# Refining a minibinder against a Streptomyces SUKH-3 domain protein

The target is a SUKH-3 domain containing protein from Streptomyces, possibly represented here by a single domain. Its binding site combines strands bearing hydrophobic and aromatic side chains with loops rich in charged residues and histidines.

Target sequence: MGVGRSRLSASEWLVENGWFPGRDIGEQAQELINFRLQDAERQGYPLTPFGKAVEIVHSYGLLELPHPRAQGRSLVMDPKARHEGDVEEIAELAANLGQLLFPVGYETADLSLLLVDEGERFFYLHHTGSYYVGAGVDDMFARFIDNVSIVDAEDFFVE

The starting binder, 84 residues long: MSRRRRKKLKLTNLLVDPKGEYLVKISFENPETEEFEALVGVRVDPNDPSKAKFSGKDLTEEQKEKLVRYVLEGKPELLEEILE

Co-folded model of the target and the binder:
């Protein structure tokens, strides 16, 4: 780990990649959300676009955020990333967490979906399992760029 | 993510990216370390499969053609030929 320029804060990294305070993609956010809702209805498992999810899509939607040091690893903040059967898996995870979930993007190296819950916690959904990746959007981005080890989502399940 | 959580011998994930392209990553559990190792990745535009892009292990042209067919057709026997 270098000193100075090579160690970016999450804020600096976001700004370098097109984010700014107050960013709002407006009607594009509604289009992304509506697409995902329609696809979820087709799959038979409706999604709910709760307030935190809507805020994330408005502020960060459509950003492509390359990891500053790991080549080929990016977060793509586009809820349209999906796979067949994913909303059933999202519903199962949501039930285990006791919270609604909404997909807000994906991570490109492992092809993990990035989900947010009502408390603004973030999770990866991957075919090997589900993983916690941060509490609050700033924490999630900081953990991503610092390569903080992900944690099993089971640690957060309700009884 | 710990290596004890990767118990499957073969894992394949297909994602449709926001532009409608198919992304596949093929990962296998290394039996000596019990860790999953990504061997290959492929991105296929279903409207122009001849422009598929590959990453990871070097593949012959025949293997590349079979991987693209796997992405489009989903037949698991095509993966066996690639792994040999």
């Amino acid at each position: 780990m270098g000193v100075g320029r090579s160690r970016l804060s999450a804020s600096e990294w976001l700004v370098e990649n097109g984010w700014f305070p107050g960013r709002d993609i407006g009607e594009q956010a509604q289009e992304l959300i509506n697409f995902r809702l329609q696809d979820a209805e087709r799959q038979g498992y409706p999604l709910t676009p709760f307030g935190k999810a809507v805020e994330i899509v408005h502020s960060y939607g459509l950003l492509e955020l390359p990891h500053p040091r790991a080549q080929g690893r990016s977060l793509v903040m586009d809820p349209k990333a999906r796979h067949e059967g994913d909303v059933e898996e999202i519903a199962e995870l949501a039930a285990n967490l006791g919270q609604l979930l909404f997909p807000v993007g994906y991570e490109t190296a492992d092809l993990s979906l990035l989900l947010v819950d009502e408390g603004e916690r973030f999770f990866y959904l991957h075919h090997t399992g589900s993983y916690y990746v941060g509490a609050g959007v700033d924490d999630m981005f900081a953990r991503f760029i610092d390569n903080v080890s992900i944690v099993d989502a089971e640690d957060f399940f309700v009884e | 993510m710990s290596r004890r959580r990767r118990k499957k011998l073969k894992l394949t994930n297909l994602l449709v990216d926001p532009k409608g392209e198919y992304l596949v990553k093929i990962s296998f559990e290394n039996p000596e370390t019990e860790e999953f190792e990504a061997l290959v990745g492929v991105r296929v535009d279903p409207n122009d499969p001849s422009k598929a892009k590959f990453s990871g292990k070097d593949l012959t042209e025949e293997q590349k053609e079979k991987l693209v067919r796997y992405v489009l057709e989903g037949k698991p026997e095509l993966l066996e030929e690639i792994l040999e």

At the outset, binder V16 forms a backbone-to-backbone hydrogen bond with target R82. Binder L15 rests against target R82, Y106 and L111, and binder P18 against target D78, A81 and Y106. Binder L23 and K25 also meet target L111, while binder N13 and K25 hydrogen-bond to the target backbone at L111 and A109, respectively.

All structures and outcomes here are computed predictions, with no experiment behind them. Each round makes substitutions in the best design so far, called the reference, and is judged against it.

## Round 1: L15Y

The predicted effect of L15Y, in the binder's second strand, is strongly negative. Leucine lies against target R82, Y106 and L111, but with tyrosine the model cannot place the binder reliably. The larger, more rigid side chain may not fit that space.

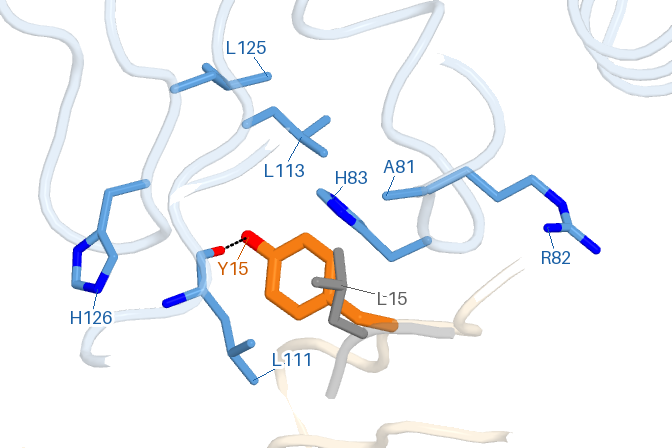
L15Y, with the old side chain in gray, the new one in orange and target residues, including R82, H83 and L111, in blue. The close-ups each come from a single predicted structure, whose polar contacts are dashed; a bond that most other predictions lack is treated as absent in the text.

## Round 2: T12S

T12S is expected to help, and it enters the reference. Threonine in this binder loop only grazes target H127, whereas serine settles against it. Neighboring binder N13 also gains packing and a hydrogen bond with target H83. Removing a methyl group while keeping the hydroxyl plausibly lets the loop sit closer to both histidines.

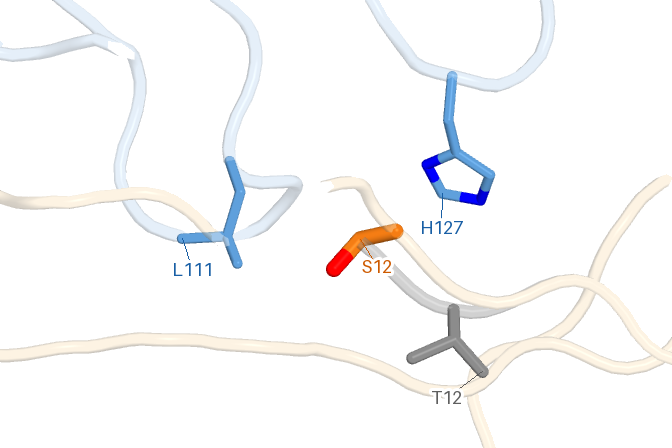
T12S beside target L111 and H127.

## Round 3: L9R and N13P

With L9R and N13P, the design is more likely to bind, by the model, and both are kept. Position 9, in the binder's first strand, has no stable target contact before or after. Proline at 13 gives up the hydrogen bond to target H83 but lies against both H83 and H127. Its ring may stiffen the loop in a useful shape, though neither substitution is tested alone.

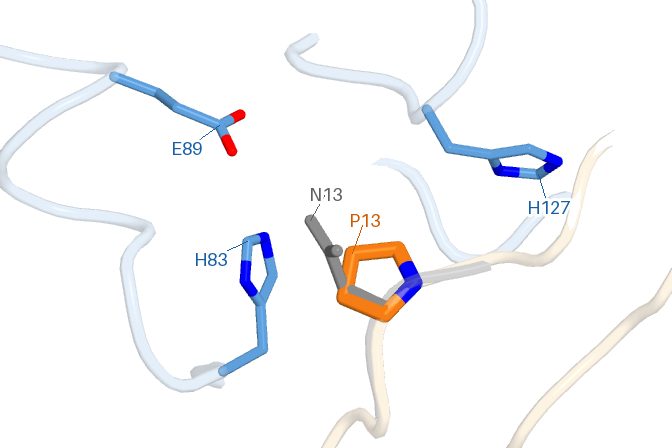
N13P with target H83, E89 and H127.

## Round 4: K25G

K25G, in the binder's third strand, has a positive predicted effect and is carried forward. Lysine hydrogen-bonds to the backbone of target A109 and leans on A109 and L111. Glycine merely brushes target L111 and H127, and binder P13 loses its contact with H127. These thinner contacts do not explain the gain.

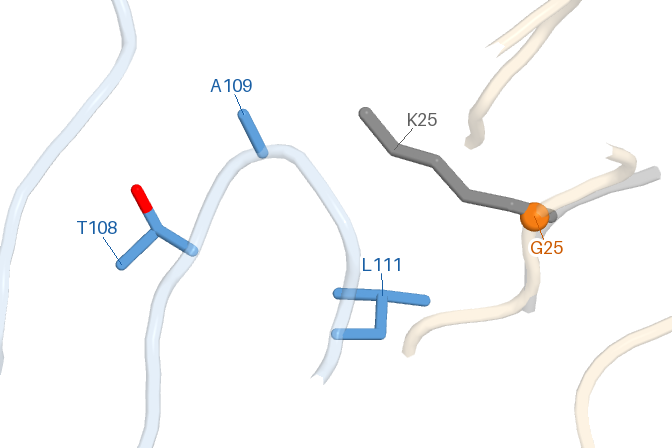
K25G near target T108, A109 and L111.

## Round 5: L15F and V16I

Together, L15F and V16I are expected to hurt, so the reference stands. Binder L15 at this stage rests on target Y106, while phenylalanine also reaches A81, R82, H83, L111 and L113. Isoleucine at 16 preserves valine's packing and backbone bond with target R82.

Elsewhere, binder P13 regains target H127 and binder L14 gains a backbone bond with target E84, but binder R43 loses a hydrogen bond to target Y106. More contacts need not mean a better fit, and the ring may be crowding its neighbors.

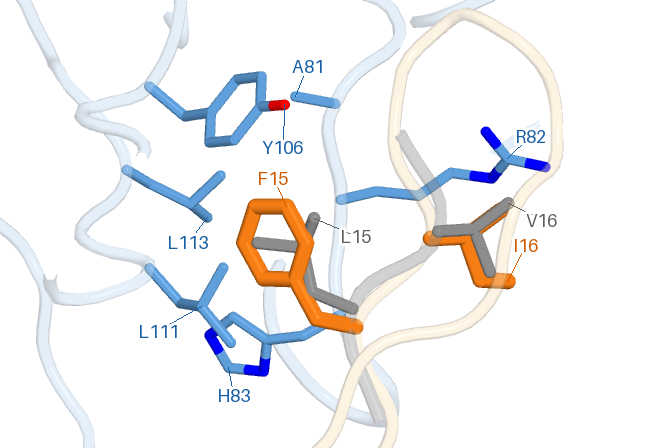
L15F and V16I among target A81, R82, H83, Y106, L111 and L113.

## Round 6: S12V and G25Q

The model rates a design with S12V and G25Q much less likely to bind, and both are dropped. In the reference, binder S12 sits against target H127 and binder G25 lightly touches target L111 and H127. The variant has no dependable placement. Valine branches like the earlier threonine and might hinder the loop, but glutamine could equally be responsible.

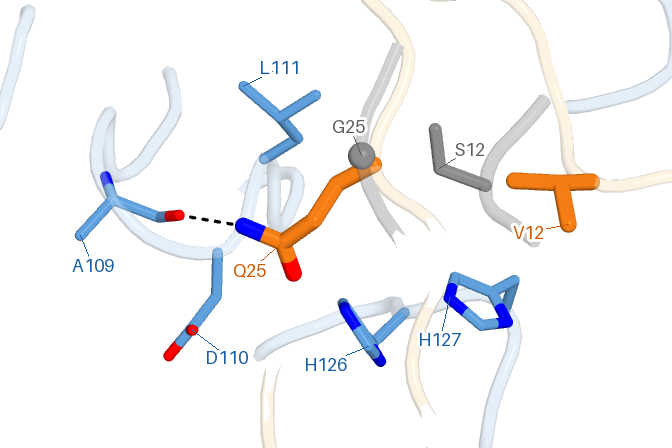
G25Q and S12V with target A109, D110, L111, H126 and H127.

## Round 7: P13L and V16M

Pairing P13L with V16M has a large negative predicted effect, and neither is kept. Binder P13 normally meets target H83 and binder V16 pairs with target R82, but no convincing complex emerges after the change. Leucine may loosen the loop, or methionine may support the strand less well than β-branched valine.

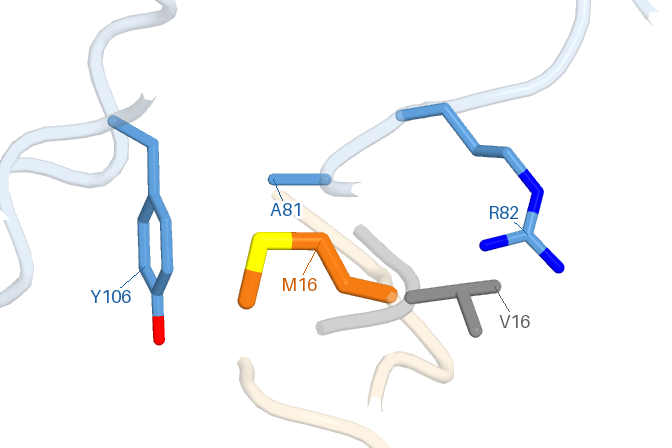
V16M, laid onto the earlier design's pose, with target A81, R82 and Y106.

## Round 8: L14F

L14F is expected to hurt badly and is set aside. This binder loop leucine only skims target R82 and H83, yet phenylalanine leaves the binder's position uncertain. Such faint contacts offer no clear reason for so large a loss.

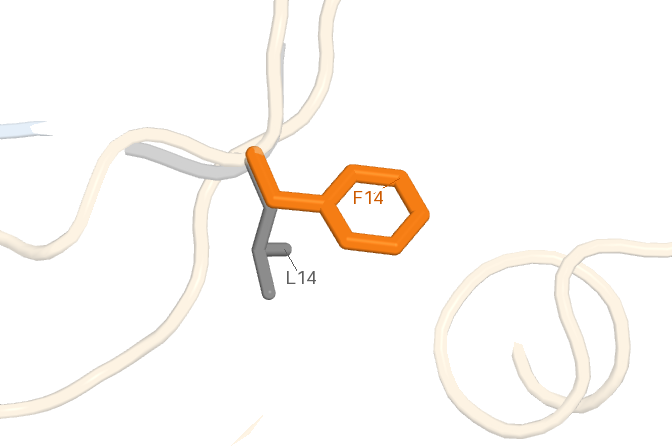
L14F, with no target residue close enough to be drawn.

## Round 9: L14K and G25I

The predicted effect of L14K with G25I is positive, making this the new reference. Lysine at 14, like leucine, hardly touches target R82 and H83. Isoleucine at 25 replaces glycine's glancing contacts with packing against target D110, L111 and H127. Binder P13 also recovers target H127, although binder R43 loses its hydrogen bond to target Y106.

Isoleucine suits a strand and probably fills the space beside the target's leucine. That is a plausible explanation, but the gain belongs to the pair.

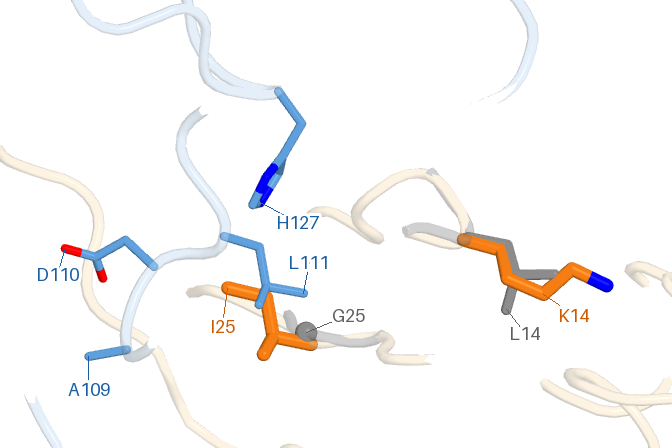
G25I and L14K with target A109, D110, L111 and H127.

## Round 10: R43Y

R43Y, in the binder's fourth strand, makes binding far less likely by the model, so arginine stays. A marginal contact with target Y106 gives way to an equally marginal one with target T108. That exchange does not account for the size of the drop.

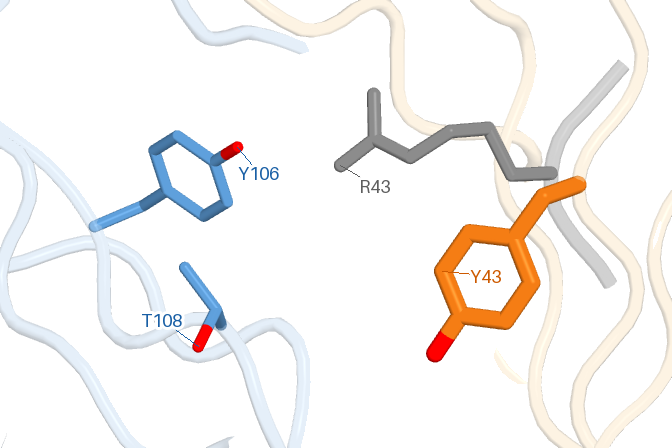
R43Y near target Y106 and T108.

## Round 11: P13N and I25P

Combining P13N and I25P is expected to hurt greatly, and the reference is unchanged. Asparagine at 13 keeps target H127 but loses H83, while proline at 25 keeps only target L111. The binder shifts, bringing its L11 against target H83, D86 and E89, and its S12 and S27 lose their interactions with target H127. Proline lacks a backbone amide hydrogen and may distort the third strand, while asparagine may relax the loop.

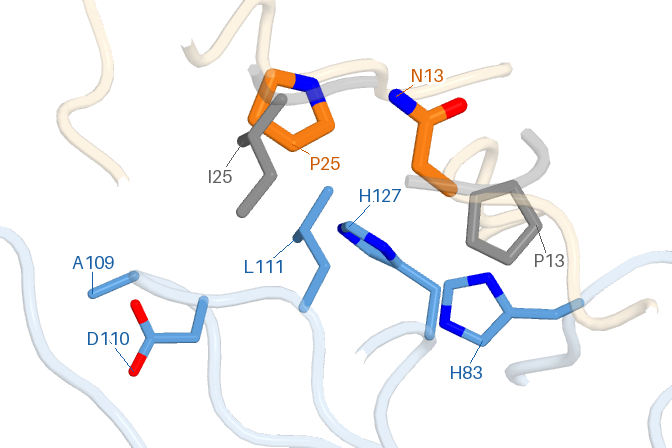
I25P and P13N with target H83, A109, D110, L111 and H127.

## Round 12: L15F and K19R

For L15F with K19R, the predicted effect is strongly negative, and both are discarded. Phenylalanine again extends beyond leucine's partners, here target Y106 and L111, to A81, R82, H83 and L113. Arginine at binder loop position 19 loses lysine's faint contact with target E64. Phenylalanine has not been tested alone, but its two losses and the tyrosine result suggest that aromatic rings fit poorly at 15.

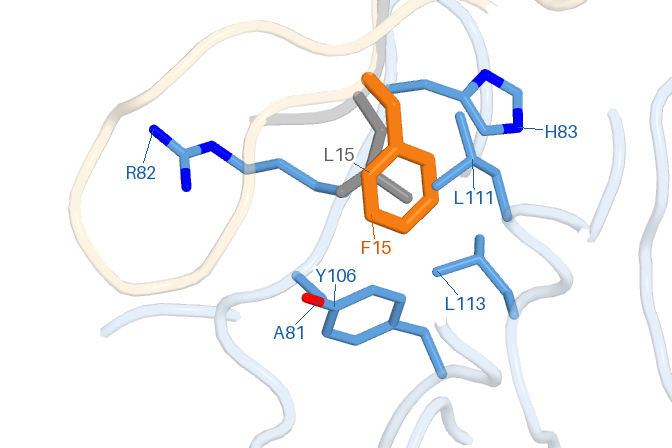
L15F among target A81, R82, H83, Y106, L111 and L113.

## Round 13: K10F and L23K

K10F with L23K leaves predicted binding about the same, and the reference is retained. In the binder's first strand, phenylalanine rests on target T128, where lysine only grazes H127 and T128. In the third, lysine at 23 maintains leucine's contact with target L111, presumably through its hydrocarbon stem, and adds a hydrogen bond to target Y106. Both substitutions may be neutral, or their effects may cancel.

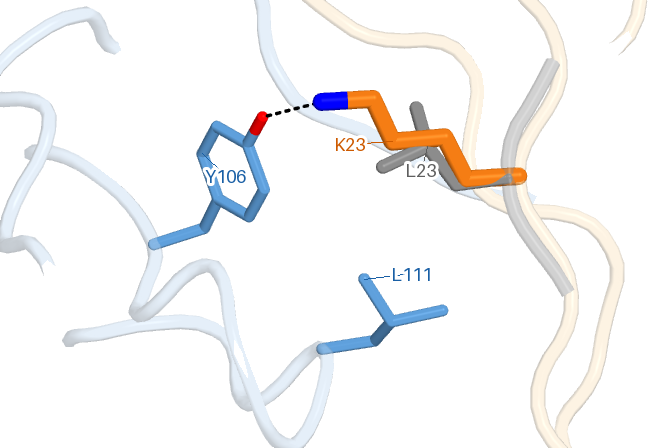
L23K beside target Y106 and L111.

## Round 14: L15E and D17N

By the model, L15E and D17N make the design much less likely to bind, and neither is adopted. In the reference's second strand, L15 contacts target Y106 and L111, and D17 skirts target R82 and Y106. The variant cannot be positioned with confidence. Burying glutamate's charge against nonpolar surface is probably costly, although D17N may contribute.

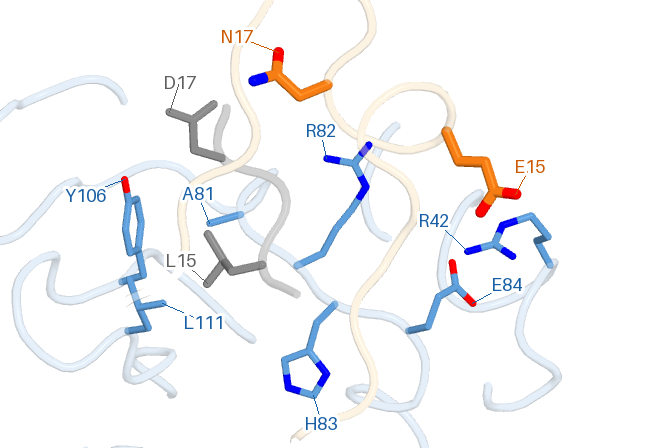
L15E and D17N, laid onto the earlier design's pose, with target residues including R82, Y106 and L111.

## Round 15: S12R

S12R is expected to hurt, so serine remains. Arginine keeps the packing against target H127 and adds a hydrogen bond to it, but the binder moves. Although its L23 gains target Y106, its I25 loses target D110 and H127, and its S27 no longer hydrogen-bonds to H127. Since serine also outperforms threonine, a small side chain appears to suit this position.

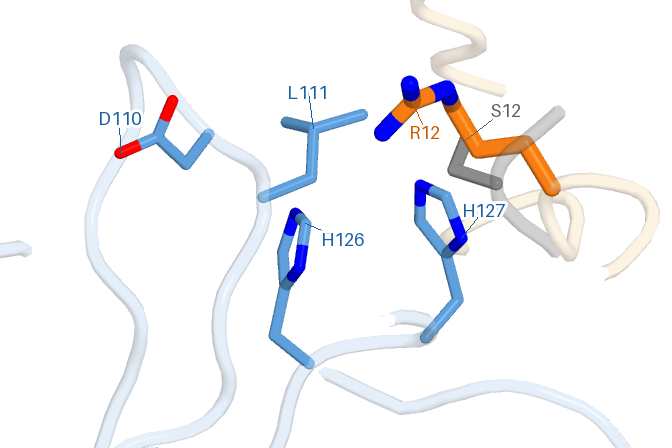
S12R with target D110, L111, H126 and H127.

## Round 16: P18V

P18V has a sharply negative predicted effect and is rejected. This binder loop proline nestles against target D78, K80, A81 and Y106, and with valine the model finds no reliable arrangement. The two are similar in size, so proline's ring shape or its restraint on the backbone probably matters.

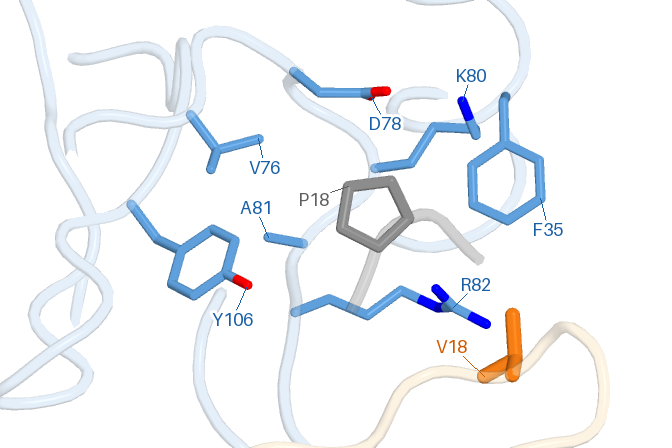
P18V, laid onto the earlier design's pose, with target residues including D78, K80, A81 and Y106.

## Round 17: D17K and S27L

D17K and S27L together are expected to hurt severely and are not kept. Binder D17 has only slight contact with target R82 and Y106, while binder S27, in the third strand, hydrogen-bonds to target H127. The variant yields no trustworthy complex. Leucine's side chain cannot make that bond, and lysine brings positive charge near the target's arginine, so either could be at fault.

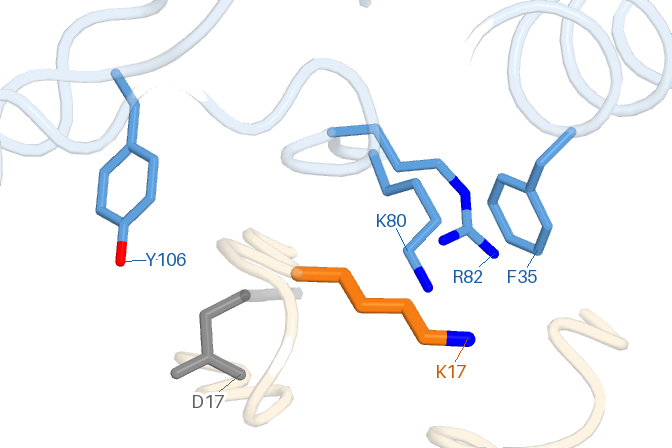
D17K with target F35, K80, R82 and Y106.

## Round 18: I25P

I25P alone leaves the design far less likely to bind, by the model, and isoleucine stays. Binder I25 lies against target D110, L111 and H127, whereas the proline variant has no well-defined placement. Proline here is thus enough for a large loss without P13N, consistent with a disrupted strand.

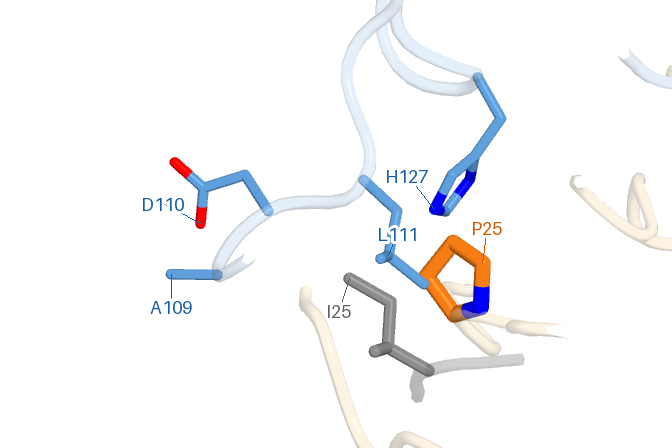
I25P near target A109, D110, L111 and H127.

## The final design

The best design is the reference from round 9, carrying L9R, T12S, N13P, L14K and K25I, the last reached by way of glycine. Its interface is confidently predicted, and the model rates it far more likely to bind than the start.

Final sequence: MSRRRRKKRKLSPKLVDPKGEYLVIISFENPETEEFEALVGVRVDPNDPSKAKFSGKDLTEEQKEKLVRYVLEGKPELLEEILE

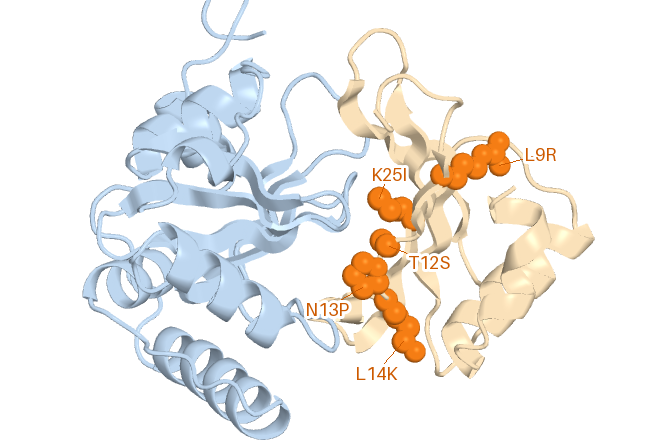
The whole final complex, with the target pale blue, the binder pale orange and side chains that differ from the start as orange spheres.

## What this target wants from a binder

Along the binder's second strand and the following loop, the predictions favor keeping L15 against target Y106 and L111, V16 paired with the backbone of target R82, and P18 against target D78, K80, A81 and Y106. A medium aliphatic side chain seems best at 15, as every design with an aromatic or acidic residue there fares worse.

Around target H83 and H127, they favor compact binder residues: serine at 12, proline at 13 and a hydrogen-bonding serine at 27, though the evidence for the last two comes from paired substitutions. Binder L23 and I25 give target L111 hydrophobic partners, and binder F36 covers target T128. Lysine at 23 appears tolerable, at least alongside K10F.

In the binder, the predictions argue against extra bulk at 12, valine at 18 and proline at 25. They also disfavor phenylalanine at 14 and tyrosine at 43, even though these positions scarcely meet the target. Overall, they favor side chains that preserve the existing fit, and an added contact or hydrogen bond is no guarantee of better predicted binding.